User: A tyrosine, the only one in the site, sits on a loop of this target, a peptidase M15A C-terminal domain-containing protein from Streptosporangiales.

The target sequence: MPARLQHTDAALRLRKAGLRWTSSGGCADRHIRTCTSLEAVRSTTVASVIALRRRSDCPIVVTGGTEVGHAPGTYSHYAGYKLDIKPNRCINRYIRRNNSLQGVRGDGARLYGSSGTVYAREPDHWDILFH

The starting binder, a nanobody: QVQLQESGGGLVQAGGSLRLSCTTSGLTFGYGAISWFRQAPGEEREFVGAIIWIINATDYADSVKGRFTISRDNAKNTFYLQMNSLKTEDTAVYYCAAGDYDGSRDSTRYKYWGQGTQVTVSS

Computed backbone of the complex, before any changes:
């Protein structure tokens, strides 16, 4: 099983790799839905978003992690499998050019992806599942 | 729009094996999880296991771990529940269901359901 990271360790890994994280609530408390927390995130989830940064050479800002307020499930945000990232022209183009549209989720989000990764385009972010 | 049909149920002795099938039509990434639930008379539906087929990941209830395996065929229209080392407490109607790729164990999170297939395990 992959290691589960403390928020500060995960955030440091992102920073060292040139990624940022932000919170609309200005906080990292996992128990507050407006925070952005990386507490208990899988080490492989962090490694995967770093790999996305390196492959795409796009700015990546993490805006959602393991905090409460996301849909439940075995492969959920809270379970440490998903990250939200801020949309931007670079990353939007990269995801769409490198993945085909595979379907639409029940709430209308367009789904792009390949084996092990699903990119859901939501109004204010990409909700990304890293298996 | 999504349709599911279970098959393969029947009578089997304790310690035996049985494979259930869930034949699907209309399945898209939007319904990225196929889950098996079971229900004995007078009981609530119980989660058995799920496959998040869009990422090829599985999850199992503790009561069936190591005995049951979920898989998908190469044509990607049929899912299987392989049940080994069956116990009398596995007796139930088994249902397959399609839902969001979150892989929730909560049956209320699944929109499309098959009709069920009876599994009876005799001592």
């Amino acid at each position: 099983m992959p290691a589960r990271l403390q928020h500060t360790d995960a955030a440091l890994r992102l920073r060292k790799a040139g990624l940022r994280w932000t919170s609309s609530g200005g906080c990292a408390d996992r128990h507050i839905r407006t925070c952005t927390s990386l507490e208990a995130v899988r080490s492989t989830t962090v490694a995967s978003v770093i790999a996305l940064r390196r492959r795409s050479d796009c700015p990546i800002v993490v805006t959602g992690g393991t905090e409460v307020g996301h849909a439940p499930g075995t492969y959920s945000h809270y379970a440490g499998y998903k990250l939200d990232i801020k949309p931007n022209r670079c990353i939007n183009r990269y995801i769409r050019r490198n993945n085909s549209l595979q379907g639409v989720r029940g709430d209308g989000a367009r789904l792009y992806g390949s084996s092990g990764t699903v990119y859901a385009r939501e109004p204010d972010h990409w909700d990304i599942l890293f298996h | 729009q999504v349709q599911l049909q279970e098959s393969g149920g029947g009578l089997v002795q304790a310690g035996g094996s049985l494979r259930l099938s869930c034949t699907t039509s209309g399945l898209t990434f939007g319904y990225g999880a196929i889950s098996w639930f079971r229900q004995a008379p007078g009981e609530e539906r119980e989660f058995v296991g799920a496959i998040i087929w869009i990422i090829n990941a599985t999850d199992y209830a503790d009561s069936v771990k190591g005995r049951f395996t979920i898989s998908r065929d190469n044509a990607k229209n049929t899912f299987y529940l392989q049940m080994n080392s069956l116990k009398t407490e596995d007796t139930a109607v088994y249902y397959c269901a399609a839902g969001d790729y979150d892989g929730s164990r909560d049956s209320t999170r699944y929109k499309y359901w098959g009709q069920g297939t009876q599994v009876t395990v005799s001592s």

How are edits to it judged?

Model: Every structure here is predicted, and each verdict on binding is computed from the modelled interface rather than measured. Each step is compared with the template, the best design so far. Numbering runs sequentially along each chain, without an antibody scheme.

User: The starting binder has no reliable placement, so its contacts are unknown. If I54M and D59S in CDR2 and Y101D in CDR3 were made, would binding suffer?

Model: No, predicted binding improves, and this becomes the template. M54 packs against target Q102, G113 and V118, and S59 against target T74. D101 forms salt bridges with target K82 and R105 and touches L111, though the target's like-charged D127 is close. Charge pairing plausibly helps, but this step cannot separate the edits.

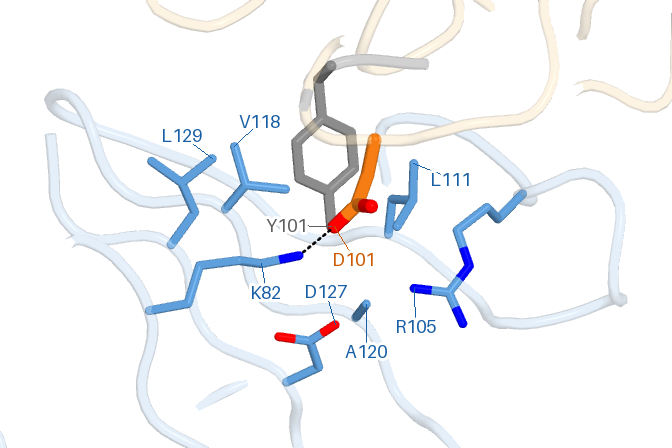
Y101D near target K82, R105, L111 and D127, with the old side chain gray, the new one orange and target residues blue. In every panel, a dashed line is a polar contact in that particular model; the discussion ignores those that don't recur across predictions.

User: Binder D100 in CDR3 only grazes target R105. Hypothetically, would D100G make binding worse or better?

Model: Better, by prediction, and the edit is kept. G100 just brushes target L111. Binder Y31 shifts from target V104 to Q102, G113 and S114, while binder M54 leaves target Q102 and V118. These contacts offer no clear explanation, though glycine may let the loop settle more easily.

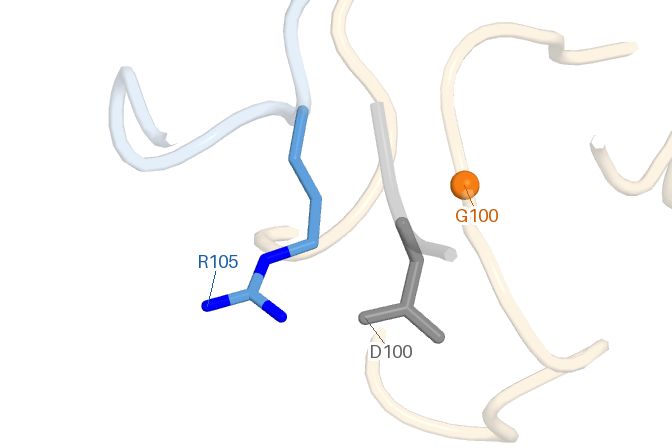
D100G beside target R105.

User: Binder I52 in CDR2 rests against that loop tyrosine, target Y75. Is it true that I52S would impair recognition?

Model: True, predicted recognition is impaired, so the template stays. S52 has no lasting contact, and binder A57 also loses Y75. Other contacts shift, with binder D102 reaching Y75 and binder G103 bonding to the backbone of target T74. Serine is probably too small and polar to cover the ring.

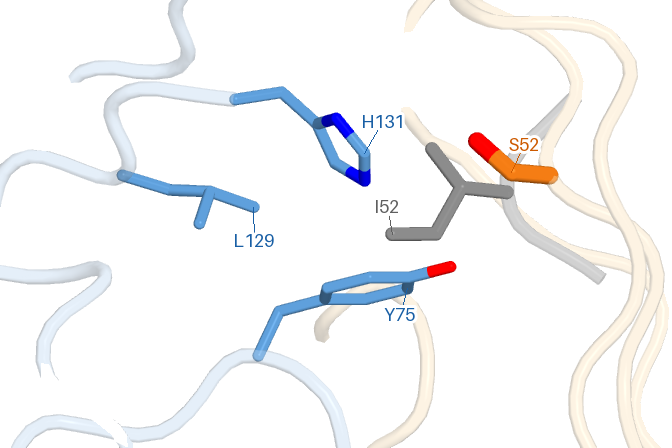
I52S with target Y75, L129 and H131.

User: Binder G99 in CDR3 lightly touches target V104, R105, G106 and L111. Is binding lost with G99R?

Model: Yes, predicted binding declines sharply, and the binder has no dependable placement. Arginine probably crowds a tight space while bringing positive charge toward target R105. G99 stays.

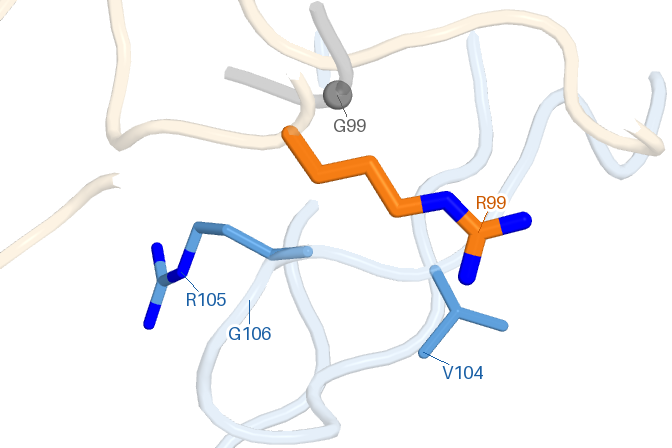
G99R with target V104, R105 and G106.

User: Binder D101 pairs with target K82 and R105 and lies against L111. Could D101Y cost the binder some grip?

Model: Yes, the modelled grip loosens greatly, leaving no convincing pose. This reversal isolates position 101 and suggests that the salt bridges, which neutral tyrosine cannot form, anchor the interface. The template keeps D101.

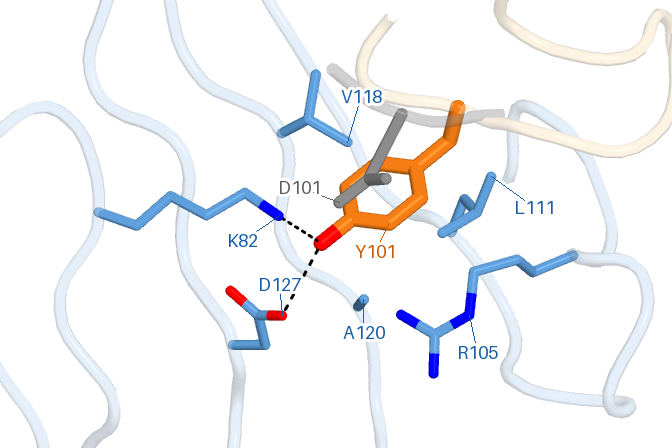
D101Y among target K82, R105, L111 and D127.

User: Binder R109 in CDR3 forms a salt bridge with target D127, packs against A71 and R105, and bonds backbone to backbone with G106. If R109K were made with D101S, replacing the partner of target K82 and R105, would binding suffer?

Model: Yes, predicted binding suffers badly, with no reliable placement, and both edits are dropped. Losing the aspartate could be enough, so whether lysine can stand in for arginine remains open.

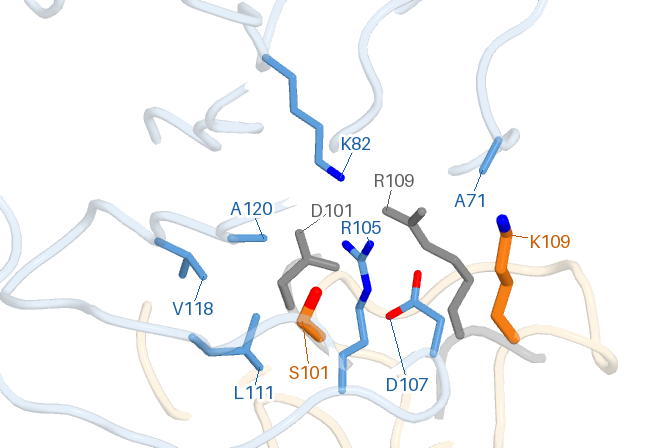
R109K and D101S near target A71, K82, R105 and D107.

User: Binder T108 in CDR3 skims target G106 and D107. Would T108Y make binding worse or better?

Model: Neither, as predicted binding is about the same, and the template is unchanged. Y108 skims the same residues, and binder M54 adds contact with target S114. Position 108 seems too peripheral for a ring to contribute.

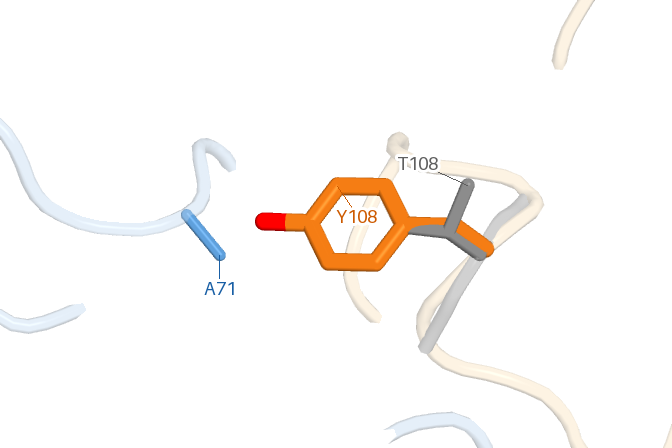
T108Y with target A71.

User: Binder S104 in CDR3 hydrogen-bonds to the backbone of target P72, and binder D101 bridges to target K82 and R105. D101V with S104Q would impair recognition. True?

Model: True, predicted recognition is severely impaired, and neither edit is kept. No trustworthy pose emerges. Valine cannot form salt bridges, a likely cause, although the longer glutamine may also fit poorly.

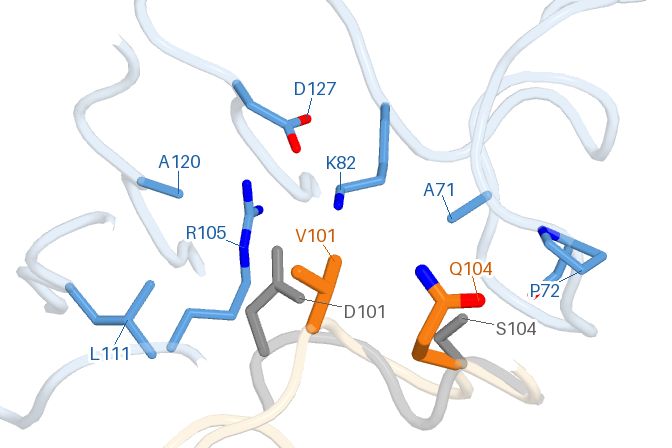
D101V and S104Q laid onto the earlier design's pose, near target P72, K82 and R105.

User: The binder's own R105, in CDR3, shares a backbone hydrogen bond with target P72 and lies against G73. Is binding lost with R105F?

Model: No, the prediction shows a gain, and F105 joins the template. It keeps the backbone bond and packs against both P72 and G73, probably because a flat ring suits proline and glycine surfaces. Binder M54 gains a backbone bond to target G116 and regains V118, binder I55 reaches target Y75, and binder Y31 leaves target G113 and S114.

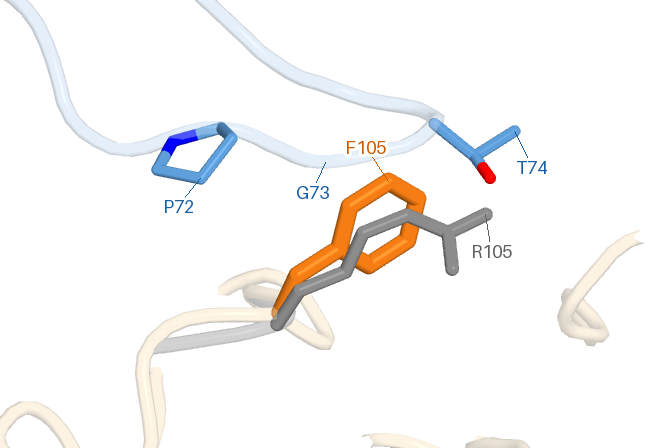
Binder edit R105F beside target P72, G73 and T74.

User: Binder S59 touches target T74, D101 pairs with target K82 and R105, and T108 grazes target G106 and D107. Could S59D, D101V and T108G together cost some grip?

Model: Yes, the predicted grip loosens drastically, with no credible placement, so the template stands. The missing charge at 101 is again a likely cause, but the other edits may contribute.

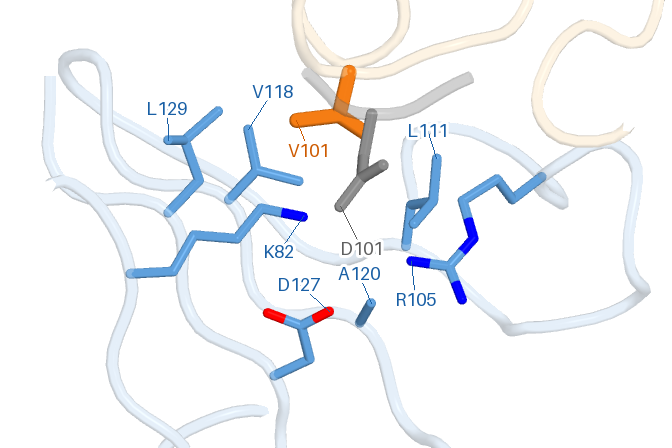
D101V among target K82, R105, L111 and D127.

User: Binder M54 packs against target Q102, G113 and V118 and bonds to the G116 backbone, while binder S104 bonds to target P72. If M54T and S104M were made, would binding suffer?

Model: Yes, computed binding suffers heavily, and the pair is discarded. The binder has no reliable pose. Threonine may lack methionine's reach, and methionine lacks serine's hydroxyl, so either edit could be responsible.

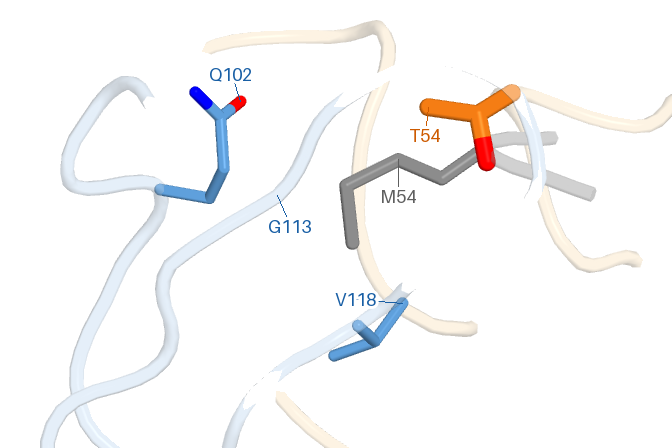
M54T with target Q102, G113 and V118.

User: Binder I52 touches target Y75. Nearby I55 contacts target Y75, G116, L129 and H131, with a backbone hydrogen bond to H131, and binder D101 holds its salt bridges. Would I52W, I55S and D101Y make binding worse or better?

Model: Far worse in the prediction, so none is carried forward. A pose does form: W52 meets target T74, Y75 and H131, and Y101 meets target L111 and V118 without salt bridges. S55 has no steady contact, binder M54 loses target G116 and V118, and binder A57 loses Y75. The added aromatic packing apparently cannot offset these losses.

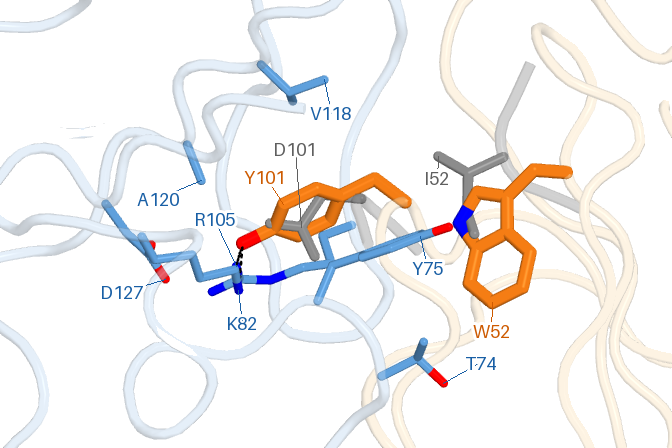
D101Y and I52W with target T74, Y75, K82 and R105.

User: Binder S104 bonds to target P72, and binder R109 pairs with target D127, close to the target's positive K82 and R105. Is it true that S104A with R109E would impair recognition?

Model: True, modelled recognition is greatly impaired, without a dependable pose, and the template stays. Despite those positive neighbours, glutamate may be repelled by D127, while alanine gives up a hydrogen bond. Their effects cannot be separated.

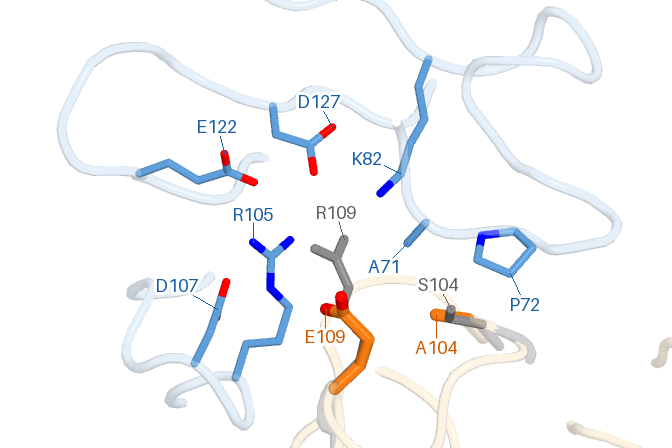
R109E and S104A laid onto the earlier design's pose, near target P72, K82, R105 and D127.

User: Binder A57 in CDR2 sits against target Y75, and binder R109 contacts target A71, R105, G106 and D127. Is binding lost with A57W and R109G?

Model: Yes, predicted binding falls steeply, no convincing placement remains, and both are dropped. Tryptophan may be too bulky beside Y75, and glycine removes the arginine's salt bridge and side-chain packing. Either could suffice.

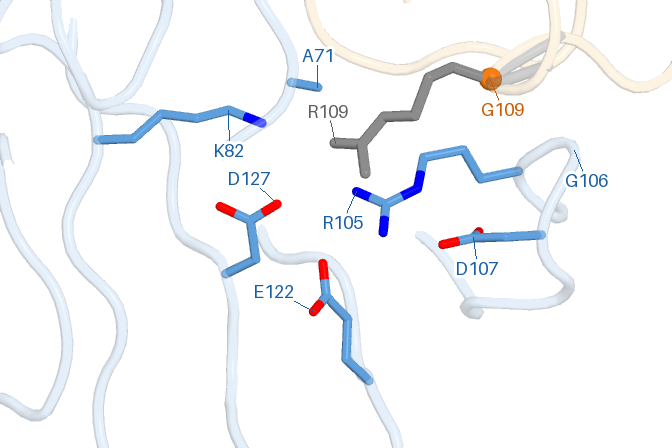
R109G laid onto the earlier design's pose, near target A71, R105, G106 and D127.

User: Binder T108 still only brushes target G106 and D107. Could T108R cost some grip?

Model: No, the predicted grip stays about as before, and the template keeps threonine. R108 makes the same faint contacts, with no salt bridge to D107, so its charge appears to go unused.

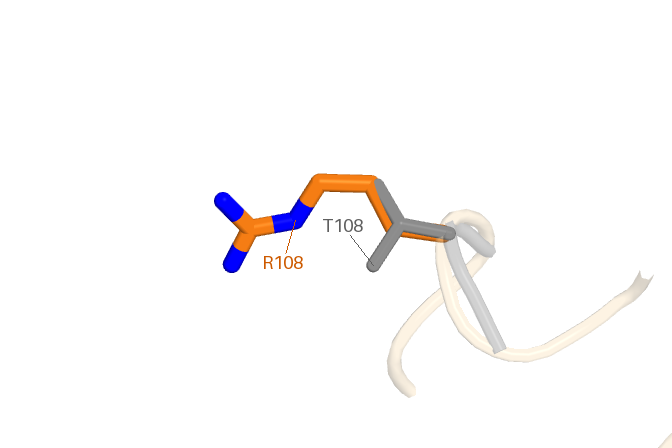
T108R, with no target residue near enough to draw.

User: Neither binder G32 in CDR1 nor W53 in CDR2 has a steady target contact. If G32I and W53T were made, would binding suffer?

Model: No, predicted binding actually improves, and both enter the template. I32 packs against target Q102, L111 and V118, while T53 makes no lasting contact. Isoleucine plausibly fills space over these largely nonpolar strand residues, but an indirect benefit from W53T cannot be excluded.

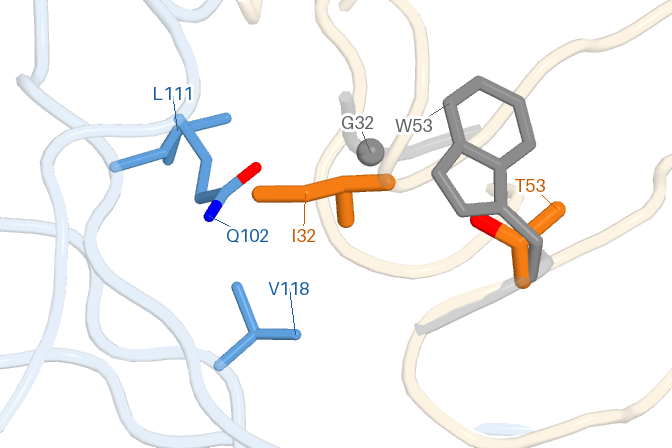
G32I and W53T with target Q102, L111 and V118.

User: Binder G30 in CDR1 grazes target Q102, A57 rests on target Y75, and Y110 in CDR3 grazes target G106. Hypothetically, would G30L, A57S and Y110D make binding worse or better?

Model: Much worse, by prediction, with no reliable pose, so the template holds. The modest old contacts do not explain so large a drop. Altered loop shapes might, but no single edit can be blamed.

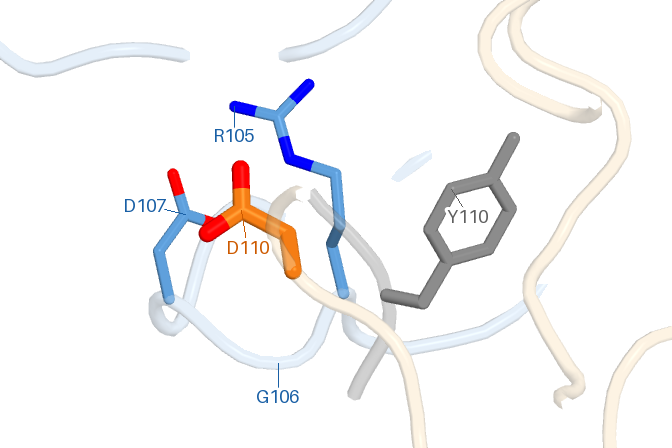
Y110D near target R105, G106 and D107.

User: In this template too, binder T108 skims target G106 and D107. Here, T108R would impair recognition. True?

Model: Not true; predicted recognition stays about steady, and the edit is not adopted. R108 skims the same pair, while binder D106 loses contact with target P72. The position again looks peripheral.

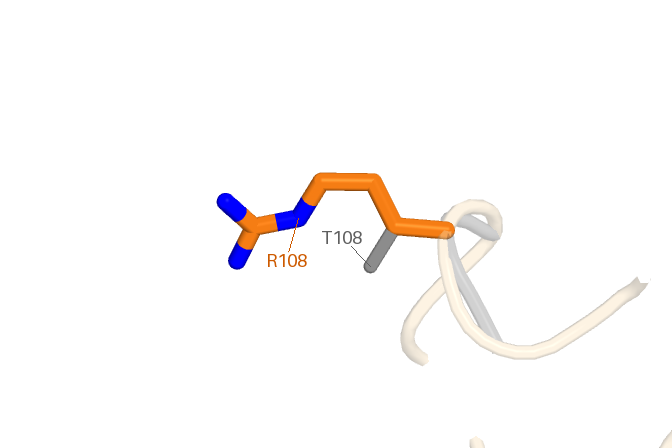
T108R, with no target residue within drawing range.

User: Which design is best overall?

Model: The template carrying G32I, W53T, I54M, D59S, D100G, Y101D and R105F. It is predicted to bind far better than the start, with a confidently modelled interface.

Its sequence: QVQLQESGGGLVQAGGSLRLSCTTSGLTFGYIAISWFRQAPGEEREFVGAIITMINATSYADSVKGRFTISRDNAKNTFYLQMNSLKTEDTAVYYCAAGGDDGSFDSTRYKYWGQGTQVTVSS

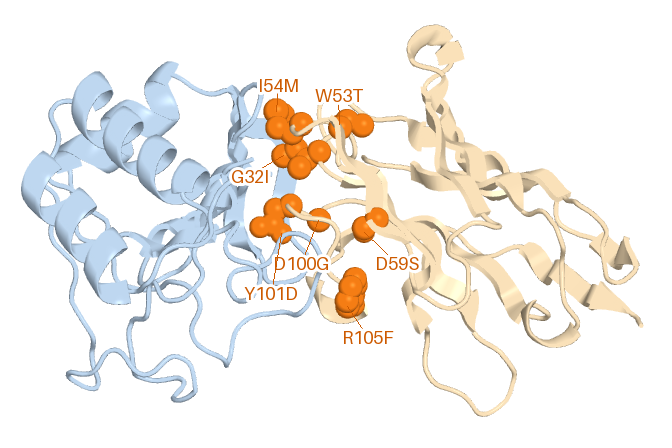
The whole final complex, with the target pale blue, the binder pale orange and side chains that differ from the start as orange spheres.

User: What does this target want from a binder?

Model: The predictions most clearly favor aspartate at binder 101, facing target K82 and R105. Binder D102 also pairs with K82, and binder R109 with target D127. Along the target's P72 to Y75 loop, they favor an aromatic ring at binder 105 and a hydrophobic side chain at 52, accompanied by I55, a small A57 and the hydroxyl of S104. Over the strands around target L111 and V118, they favor designs with nonpolar side chains at binder 32 and 54.

Of these positions, only 52, 101 and 105 have support from single edits; the rest rely on contacts or combined edits. The predictions argue against removing the charge at 101, shrinking 52 to serine or putting arginine at 99, and suggest caution in replacing S104 or R109. Position 108 tolerates tyrosine or arginine, with no predicted gain.